# Mutations in a nanobody designed against a Boletus CCL2-like lectin domain

## Sequences and binding site

Target, a CCL2-like lectin domain-containing protein from Boletus: MAYNGPNPGNYYIINSVLSPTGDQLATNYIGNNVPLVVSTALQFMTQRWKVTGEPNAPQAIAPLVDLHREAGPAGNFAEALLAAGFTWGMTPSGDGYTIADPNSANVWAINIAAEGQQVVLVPQGVGKTQLQVWKFVPA

Starting binder, a nanobody (VHH) of 117 residues: QVQLVESGGGLVQPGGSLRLSCAASRSISDFYLMGWYRQAPGKERESVASHFREGDTIYADSVKGRFTISRDNAKNTVYLQMNSLKPEDTAVYYCTTIDRRTFLTSWGQGTQVTVSS

The two are predicted to dock like this:
């Protein structure tokens, strides 16, 4: 089995790298058809995500406040798109997971560990690999 | 940076109502979302309500049906109407925004709401 993701449930999805001010950076849903961003983790309703599907297969990631949407690939970004069966392969890495598009081997990343960074899709292992690792913290 | 000024907090009896205001120093159409969160002493912060730029609103389960978020674009102000207040609503209430250009979150200074007989 290539994937071994989190159990289905509700999570904050937090980058493994803290901001320069020491804040955790949580994936945040800020609108439909807009790239996901990271924001300071403050337990906002828009920072809560529902993970569904079996951990040993690609899993869906949806904003808990609008389950008609899913995180899906849109160009070089992960965006909150109208749900169409988008899934992500999650593989343990350190104390978190990489989140991969099973069709392209690109993974979720941020370019720097700072609030307001968009979640981009990059080749796994290229660049700052710790920015490609995400903790799934029960929400 | 945007400045956010909350007002309208105070002491109120259980079952009472308050209306909080958040005046922004810039057009509120410049934000992806505006919202309210609260923090009681010794408790973690929690979201209360958010208003998306597209018009959608979301509420925490604990306040649904009692609280209403709204906005007045001409006054650059977001409101939180709080009805049927309970002692567990006692907290400092903060206004928040996410800027459309920078994606950064801004915060107000907070306004105290106390629900007590």
């Amino acid at each position: 089995m290539a994937y071994n993701g989190p159990n289905p449930g509700n999570y904050y999805i937090i980058n493994s790298v803290l901001s320069p001010t020491g804040d955790q950076l949580a994936t945040n849903y800020i609108g439909n058809n807009v790239p996901l961003v990271v924001s300071t983790a403050l337990q906002f309703m828009t920072q809560r995500w529902k993970v569904t599907g079996e951990p040993n297969a690609p899993q869906a990631i949806a904003p808990l406040v609008d389950l008609h949407r899913e995180a899906g690939p849109a160009g070089n970004f992960a965006e909150a798109l109208l749900a169409a069966g988008f899934t992500w392969g999650m593989t343990p890495s350190g104390d978190g997971y990489t989140i991969a598009d099973p069709n392209s081997a690109n993974v979720w990343a941020i370019n720097i560990a700072a609030e307001g960074q968009q979640v981009v899709l990059v080749p796994q292992g290229v660049g700052k690999t710790q920015l490609q690792v995400w903790k799934f913290v029960p929400a | 940076q945007v400045q956010l000024v909350e007002s309208g907090g105070g002491l109120v009896q259980p079952g009472g109502s308050l209306r909080l205001s958040c005046a922004a120093s810039r057009s509120i159409s410049d934000f992806y979302l505006m919202g309210w969160y609260r923090q009681a002493p010794g408790k973690e912060r929690e979201s209360v309500a958010s208003h998306f730029r597209e018009g959608d609103t979301i509420y925490a389960d604990s306040v649904k049906g009692r609280f209403t978020i709204s906005r007045d674009n001409a006054k650059n102000t977001v409101y939180l109407q709080m009805n049927s207040l309970k002692p567990e609503d006692t907290a400092v209430y903060y206004c928040t925004t996410i800027d459309r250009r920078t994606f950064l979150t801004s915060w107000g200074q907070g306004t105290q709401v106390t629900v007590s007989s």

The site lay mostly on target loops. Target residues Y29, I30, G31 and V34 faced the binder's CDR1 and CDR2, while CDR3 reached I30, V37, E115, G116 and Q118. A largely hydrophobic patch of target L42, F44, M45 and V65 met framework residues and part of CDR2. Residues are numbered sequentially along each chain, without an antibody numbering scheme.

All structures and effects reported here were predicted computationally, and real binding may differ. Each mutant was built on the baseline, meaning the best design up to that point, and compared with it.

## The target loop at Y29 to G31

The mutation F52I replaced a CDR2 phenylalanine that rested against target Y29, I30 and G31. It was predicted to weaken affinity, and the starting design remained the baseline. The isoleucine touched only Y29. Although also hydrophobic, it is shorter and branched, and it probably could not cover the loop as the flat ring had.

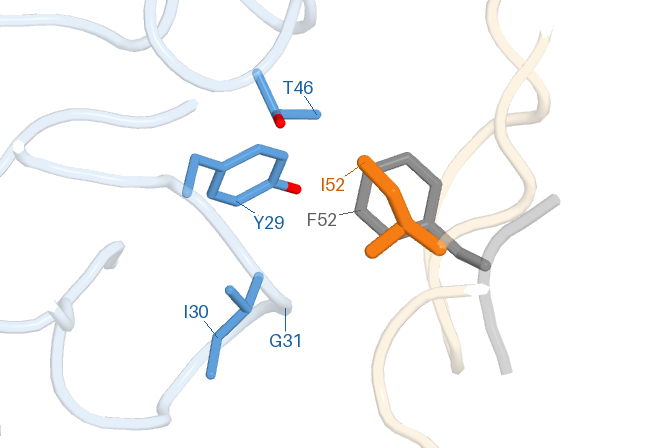
F52I beside target Y29, I30, G31 and T46, with the old side chain in gray, the new one in orange and target residues in blue. In every panel, a dashed line is a polar contact in that particular model; some don't hold up in repeat predictions, and the text doesn't count them.

## The surface around E115 and G116

In CDR3, F103Q exchanged a ring that contacted target I30, V37, G116 and Q118 for an amide. When binding was modelled, the mutation hurt it severely. The glutamine still met V37 and G116 but no longer reached I30 or Q118. It appeared to give up packing without gaining a hydrogen bond in return.

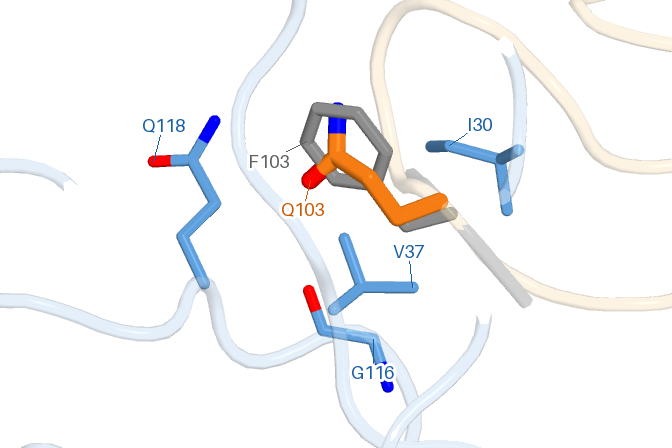
F103Q with target I30, V37, G116 and Q118.

T105I altered a CDR3 threonine that hydrogen bonded to target E115 through both its backbone and its side chain. This mutant's predicted affinity fell sharply, and it could not be placed reliably on the target. Isoleucine keeps the branching of threonine but lacks the hydroxyl, so it may have left the E115 carboxylate facing a nonpolar group.

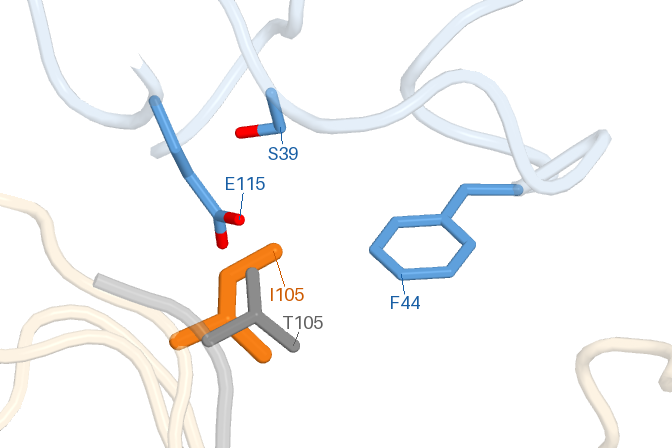
T105I with target S39, F44 and E115.

The adjacent binder residue, L104, lay against target E115 and was changed to tyrosine. With L104Y, computed binding became much worse. No dependable binding geometry emerged, so there were no new contacts to interpret. One possibility is that the larger, more rigid side chain did not fit this stretch of CDR3.

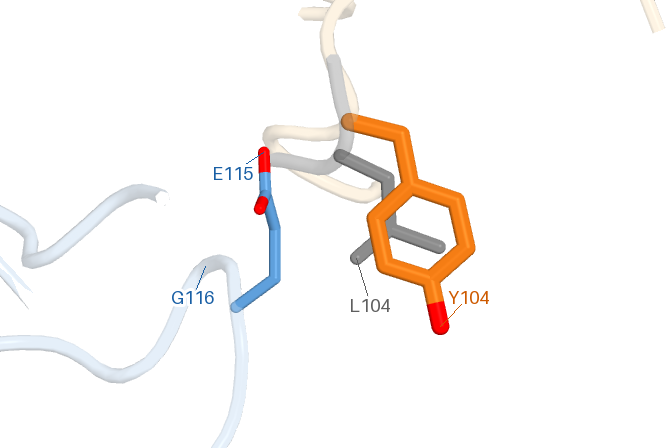
L104Y with target E115 and G116.

## The loops carrying N32 and G116

E54L put leucine in place of a CDR2 glutamate that only grazed target G31 and N32. The mutation was predicted to weaken affinity greatly, and the binder's position became uncertain. The glutamate's faint contacts did not explain so large an effect, although a hydrophobic side chain may be unsuited to this polar edge of the site.

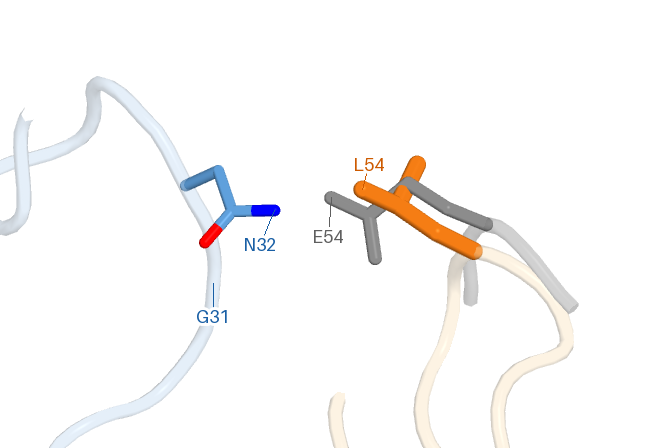
E54L with target G31 and N32.

F103N returned to the CDR3 phenylalanine that touched target I30, V37, G116 and Q118. In the model this mutation helped binding, and it was carried forward into a new baseline. Like glutamine, asparagine retained only V37 and G116 as packing partners, but it also formed a hydrogen bond to the G116 backbone. Being one methylene shorter probably placed its amide at the right distance. The comparison suggested that a well-positioned polar group can outweigh lost packing, whereas polarity alone cannot.

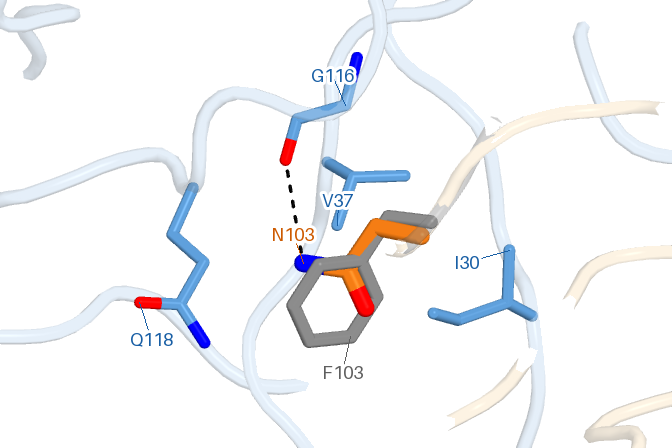
F103N with target I30, V37, G116 and Q118.

On this baseline, T105D introduced an acid in place of the threonine that hydrogen bonded to target E115. The mutant's expected affinity decreased, and it was set aside. The hydrogen bonds were gone, and the aspartate sat close to the E115 carboxylate. Repulsion between the negative charges was a likely contributor.

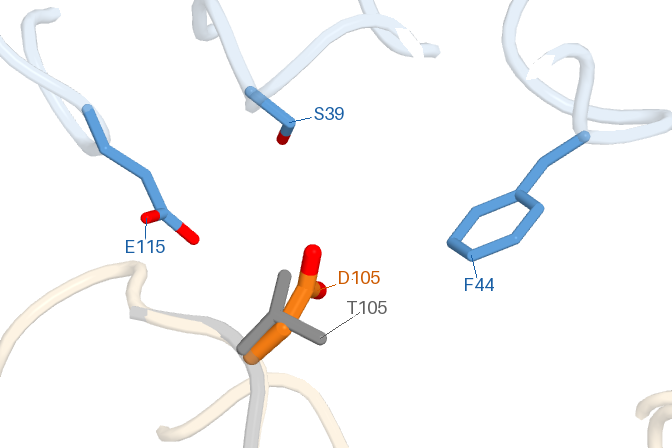
T105D with target S39, F44 and E115.

E54D shortened the CDR2 glutamate at the fringe of target G31 and N32 while preserving its charge. Here predicted binding stayed about where it was, and the baseline was kept. The aspartate hydrogen bonded to N32, but elsewhere binder L33 lost a contact that it made with target I30 in the baseline. The gain and the loss may have offset each other.

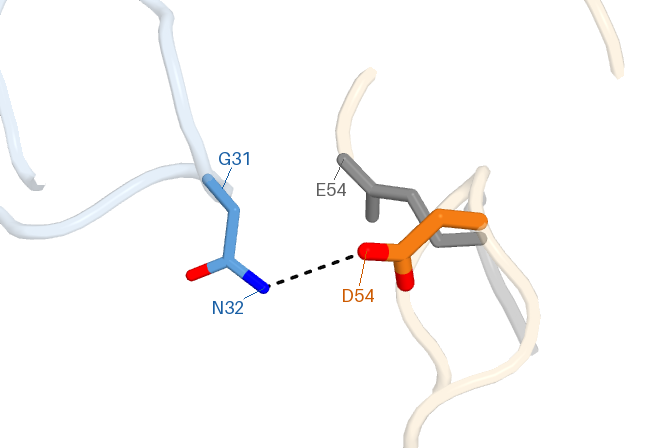
E54D with target G31 and N32.

T105N offered a neutral amide in place of the threonine bonded to target E115. It left computed affinity essentially as it was and was not adopted. The asparagine only brushed target S39 and E115, while binder framework residue R45 gained a contact with target F44, which may have compensated. The threonine's hydrogen bonds were therefore not indispensable in the model. Taken together, the substitutions at 105 suggested a preference for a small, uncharged polar residue.

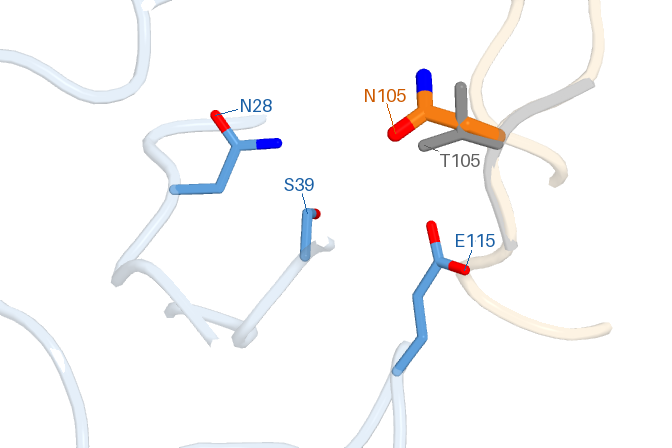
T105N with target N28, S39 and E115.

## The surface facing CDR2

I58N replaced a CDR2 isoleucine nestled against target M45 and V65. Modelling indicated that this hurt binding badly, and it yielded no trustworthy arrangement of the complex. Both target side chains are nonpolar, so an amide would probably lose hydrophobic contact while finding little to hydrogen bond with.

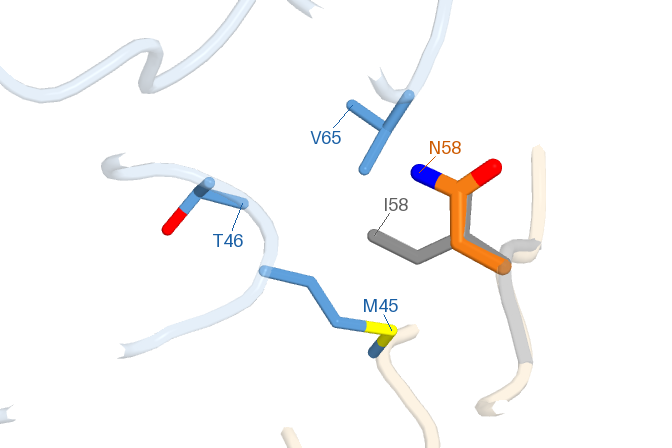
I58N overlaid on the baseline pose, with target M45, T46 and V65.

The next mutant combined F52L and I58P, changing the ring on target Y29, I30 and G31 together with the isoleucine on M45 and V65. Its predicted affinity dropped steeply. The leucine reached only Y29, the proline reached only V65, and binder L33 lost contact with target I30. Both positions covered less of the target, and proline may also have distorted the backbone, but the effect could not be apportioned between the mutations.

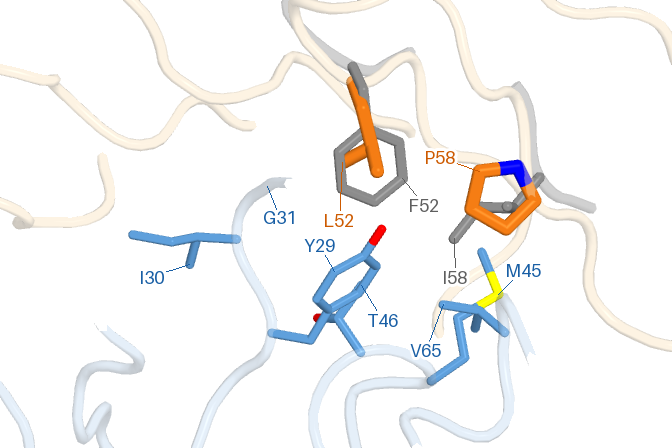
F52L and I58P with target Y29, I30, G31, M45, T46 and V65.

F52Y added a hydroxyl to the ring lying over target Y29, I30 and G31. With this change, expected binding became far worse, and the model could not settle on a placement. The ring's surroundings may have offered neither room nor a partner for the hydroxyl. Aromatic character alone was evidently insufficient, since phenylalanine fared better than both the aliphatic residues and its closest aromatic relative.

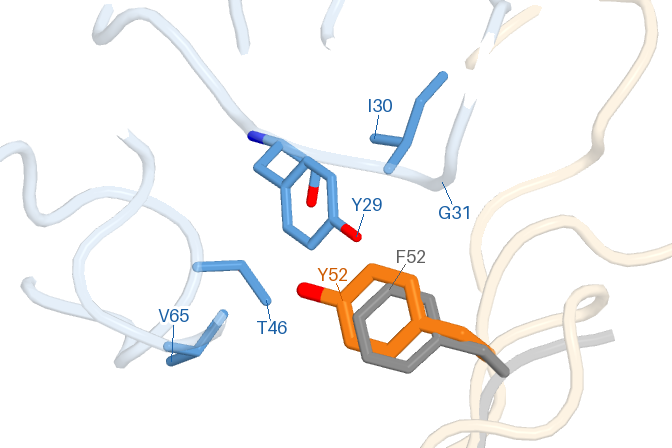
F52Y overlaid on the baseline pose, with target Y29, I30, G31, T46 and V65.

E54D was then paired with D56N. In the baseline, binder E54 skimmed target G31 and N32, and binder D56 sat near target D66, another acid. The pair was predicted to improve affinity, and both mutations joined F103N in the baseline. D54 made only light contact with N32, as did N56 with Y29 and D66. Because E54D alone had made little difference, relief of charge repulsion by D56N was the likelier cause, although D56N was not tested by itself.

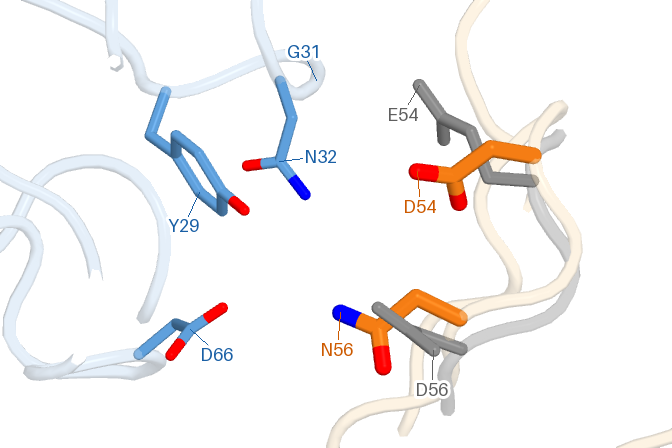
E54D and D56N with target Y29, G31, N32 and D66.

## The sites at V34, E115, D66 and F44

Y32M and L104K were introduced together. Binder Y32, in CDR1, leaned on target I30 and V34, and binder L104 lay against target E115. The combination hurt modelled binding and was dropped. The methionine kept V34 but lost I30, and the lysine made only marginal contact with E115, forming no salt bridge despite the opposite charge. Reduced packing at either position could have been responsible.

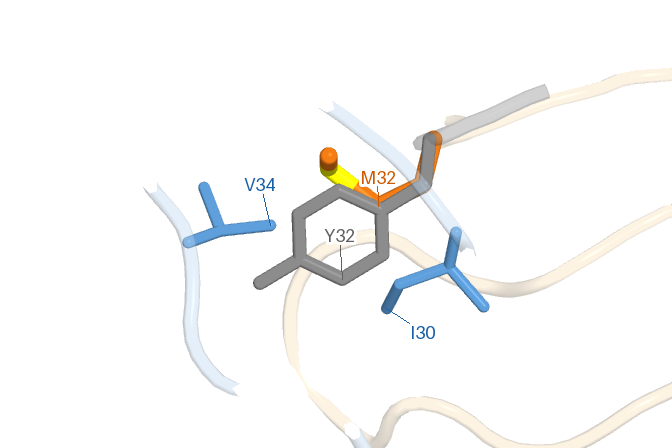
Y32M with target I30 and V34.

D54R and N56K placed long, basic side chains in CDR2, where D54 had lightly touched target N32 and N56 had lightly touched target Y29 and D66. This mutant's computed affinity decreased greatly, and its position on the target was poorly defined. Lysine might in principle pair with D66, but the added bulk, or positive charge in the vicinity of target R69, may have been unfavorable. The separate roles of the mutations were not resolved.

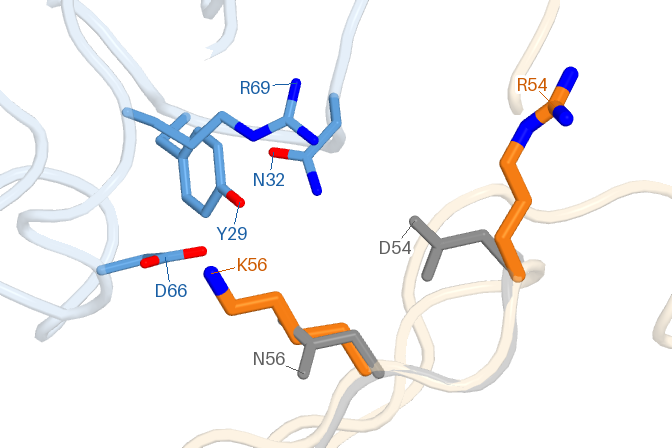
D54R and N56K overlaid on the baseline pose, with target Y29, N32, D66 and R69.

T96Y enlarged a residue at the base of CDR3 that had no consistent contact with the target. Predicted binding got better, and the mutation was retained. The tyrosine reached target F44, and binder S47 also came into contact with that residue. Since binder Y37 and W107 already bordered F44, the new ring probably helped to complete an aromatic enclosure around it.

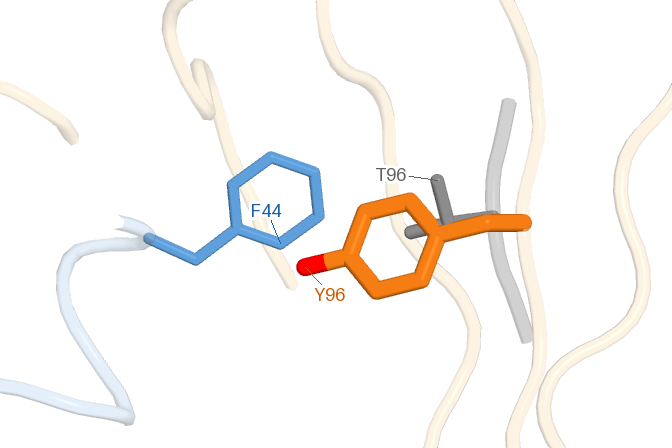
T96Y with target F44.

## The resulting design

The best design overall carried E54D, D56N, T96Y and F103N: QVQLVESGGGLVQPGGSLRLSCAASRSISDFYLMGWYRQAPGKERESVASHFRDGNTIYADSVKGRFTISRDNAKNTVYLQMNSLKPEDTAVYYCYTIDRRTNLTSWGQGTQVTVSS

It was predicted to bind far better than the starting nanobody, and its interface was modelled with confidence. In this complex binder D54 hydrogen bonded to target N32, and binder L33 contacted target I30.

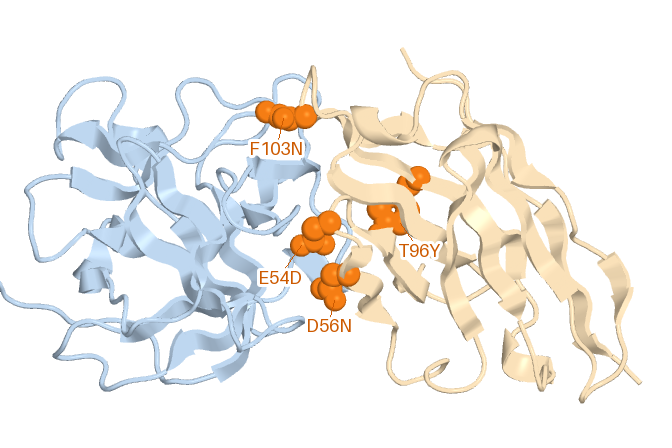
The whole final complex, with the target in pale blue, the binder in pale orange and side chains that differ from the start as orange spheres.

## What the predictions favored at this site

The predictions favored hydrophobic coverage of two target regions. Target F44 was surrounded by binder Y37, S47, Y96 and W107, with a nonpolar residue at binder 58, best as isoleucine, spanning nearby M45 and V65. The target loop from Y29 to V34 was covered by binder Y32, L33, F52 and I98, and phenylalanine was preferred to every alternative tried at 52.

Around these regions, short polar side chains were favored on the binder: asparagine at 103 to reach the target G116 backbone, threonine or asparagine at 105 beside target E115, and aspartate at 54 paired with a neutral asparagine at 56. Leucine remained the preferred residue at 104.

The predictions argued against acids next to target E115 and probably D66, isoleucine at binder 105, leucine at 54, asparagine at 58, and paired basic residues at 54 and 56. Extra size was disfavored at 52, at 104 and in glutamine relative to asparagine at 103. It was rewarded at 96, where a ring could reach a hydrophobic target residue that the original side chain had missed.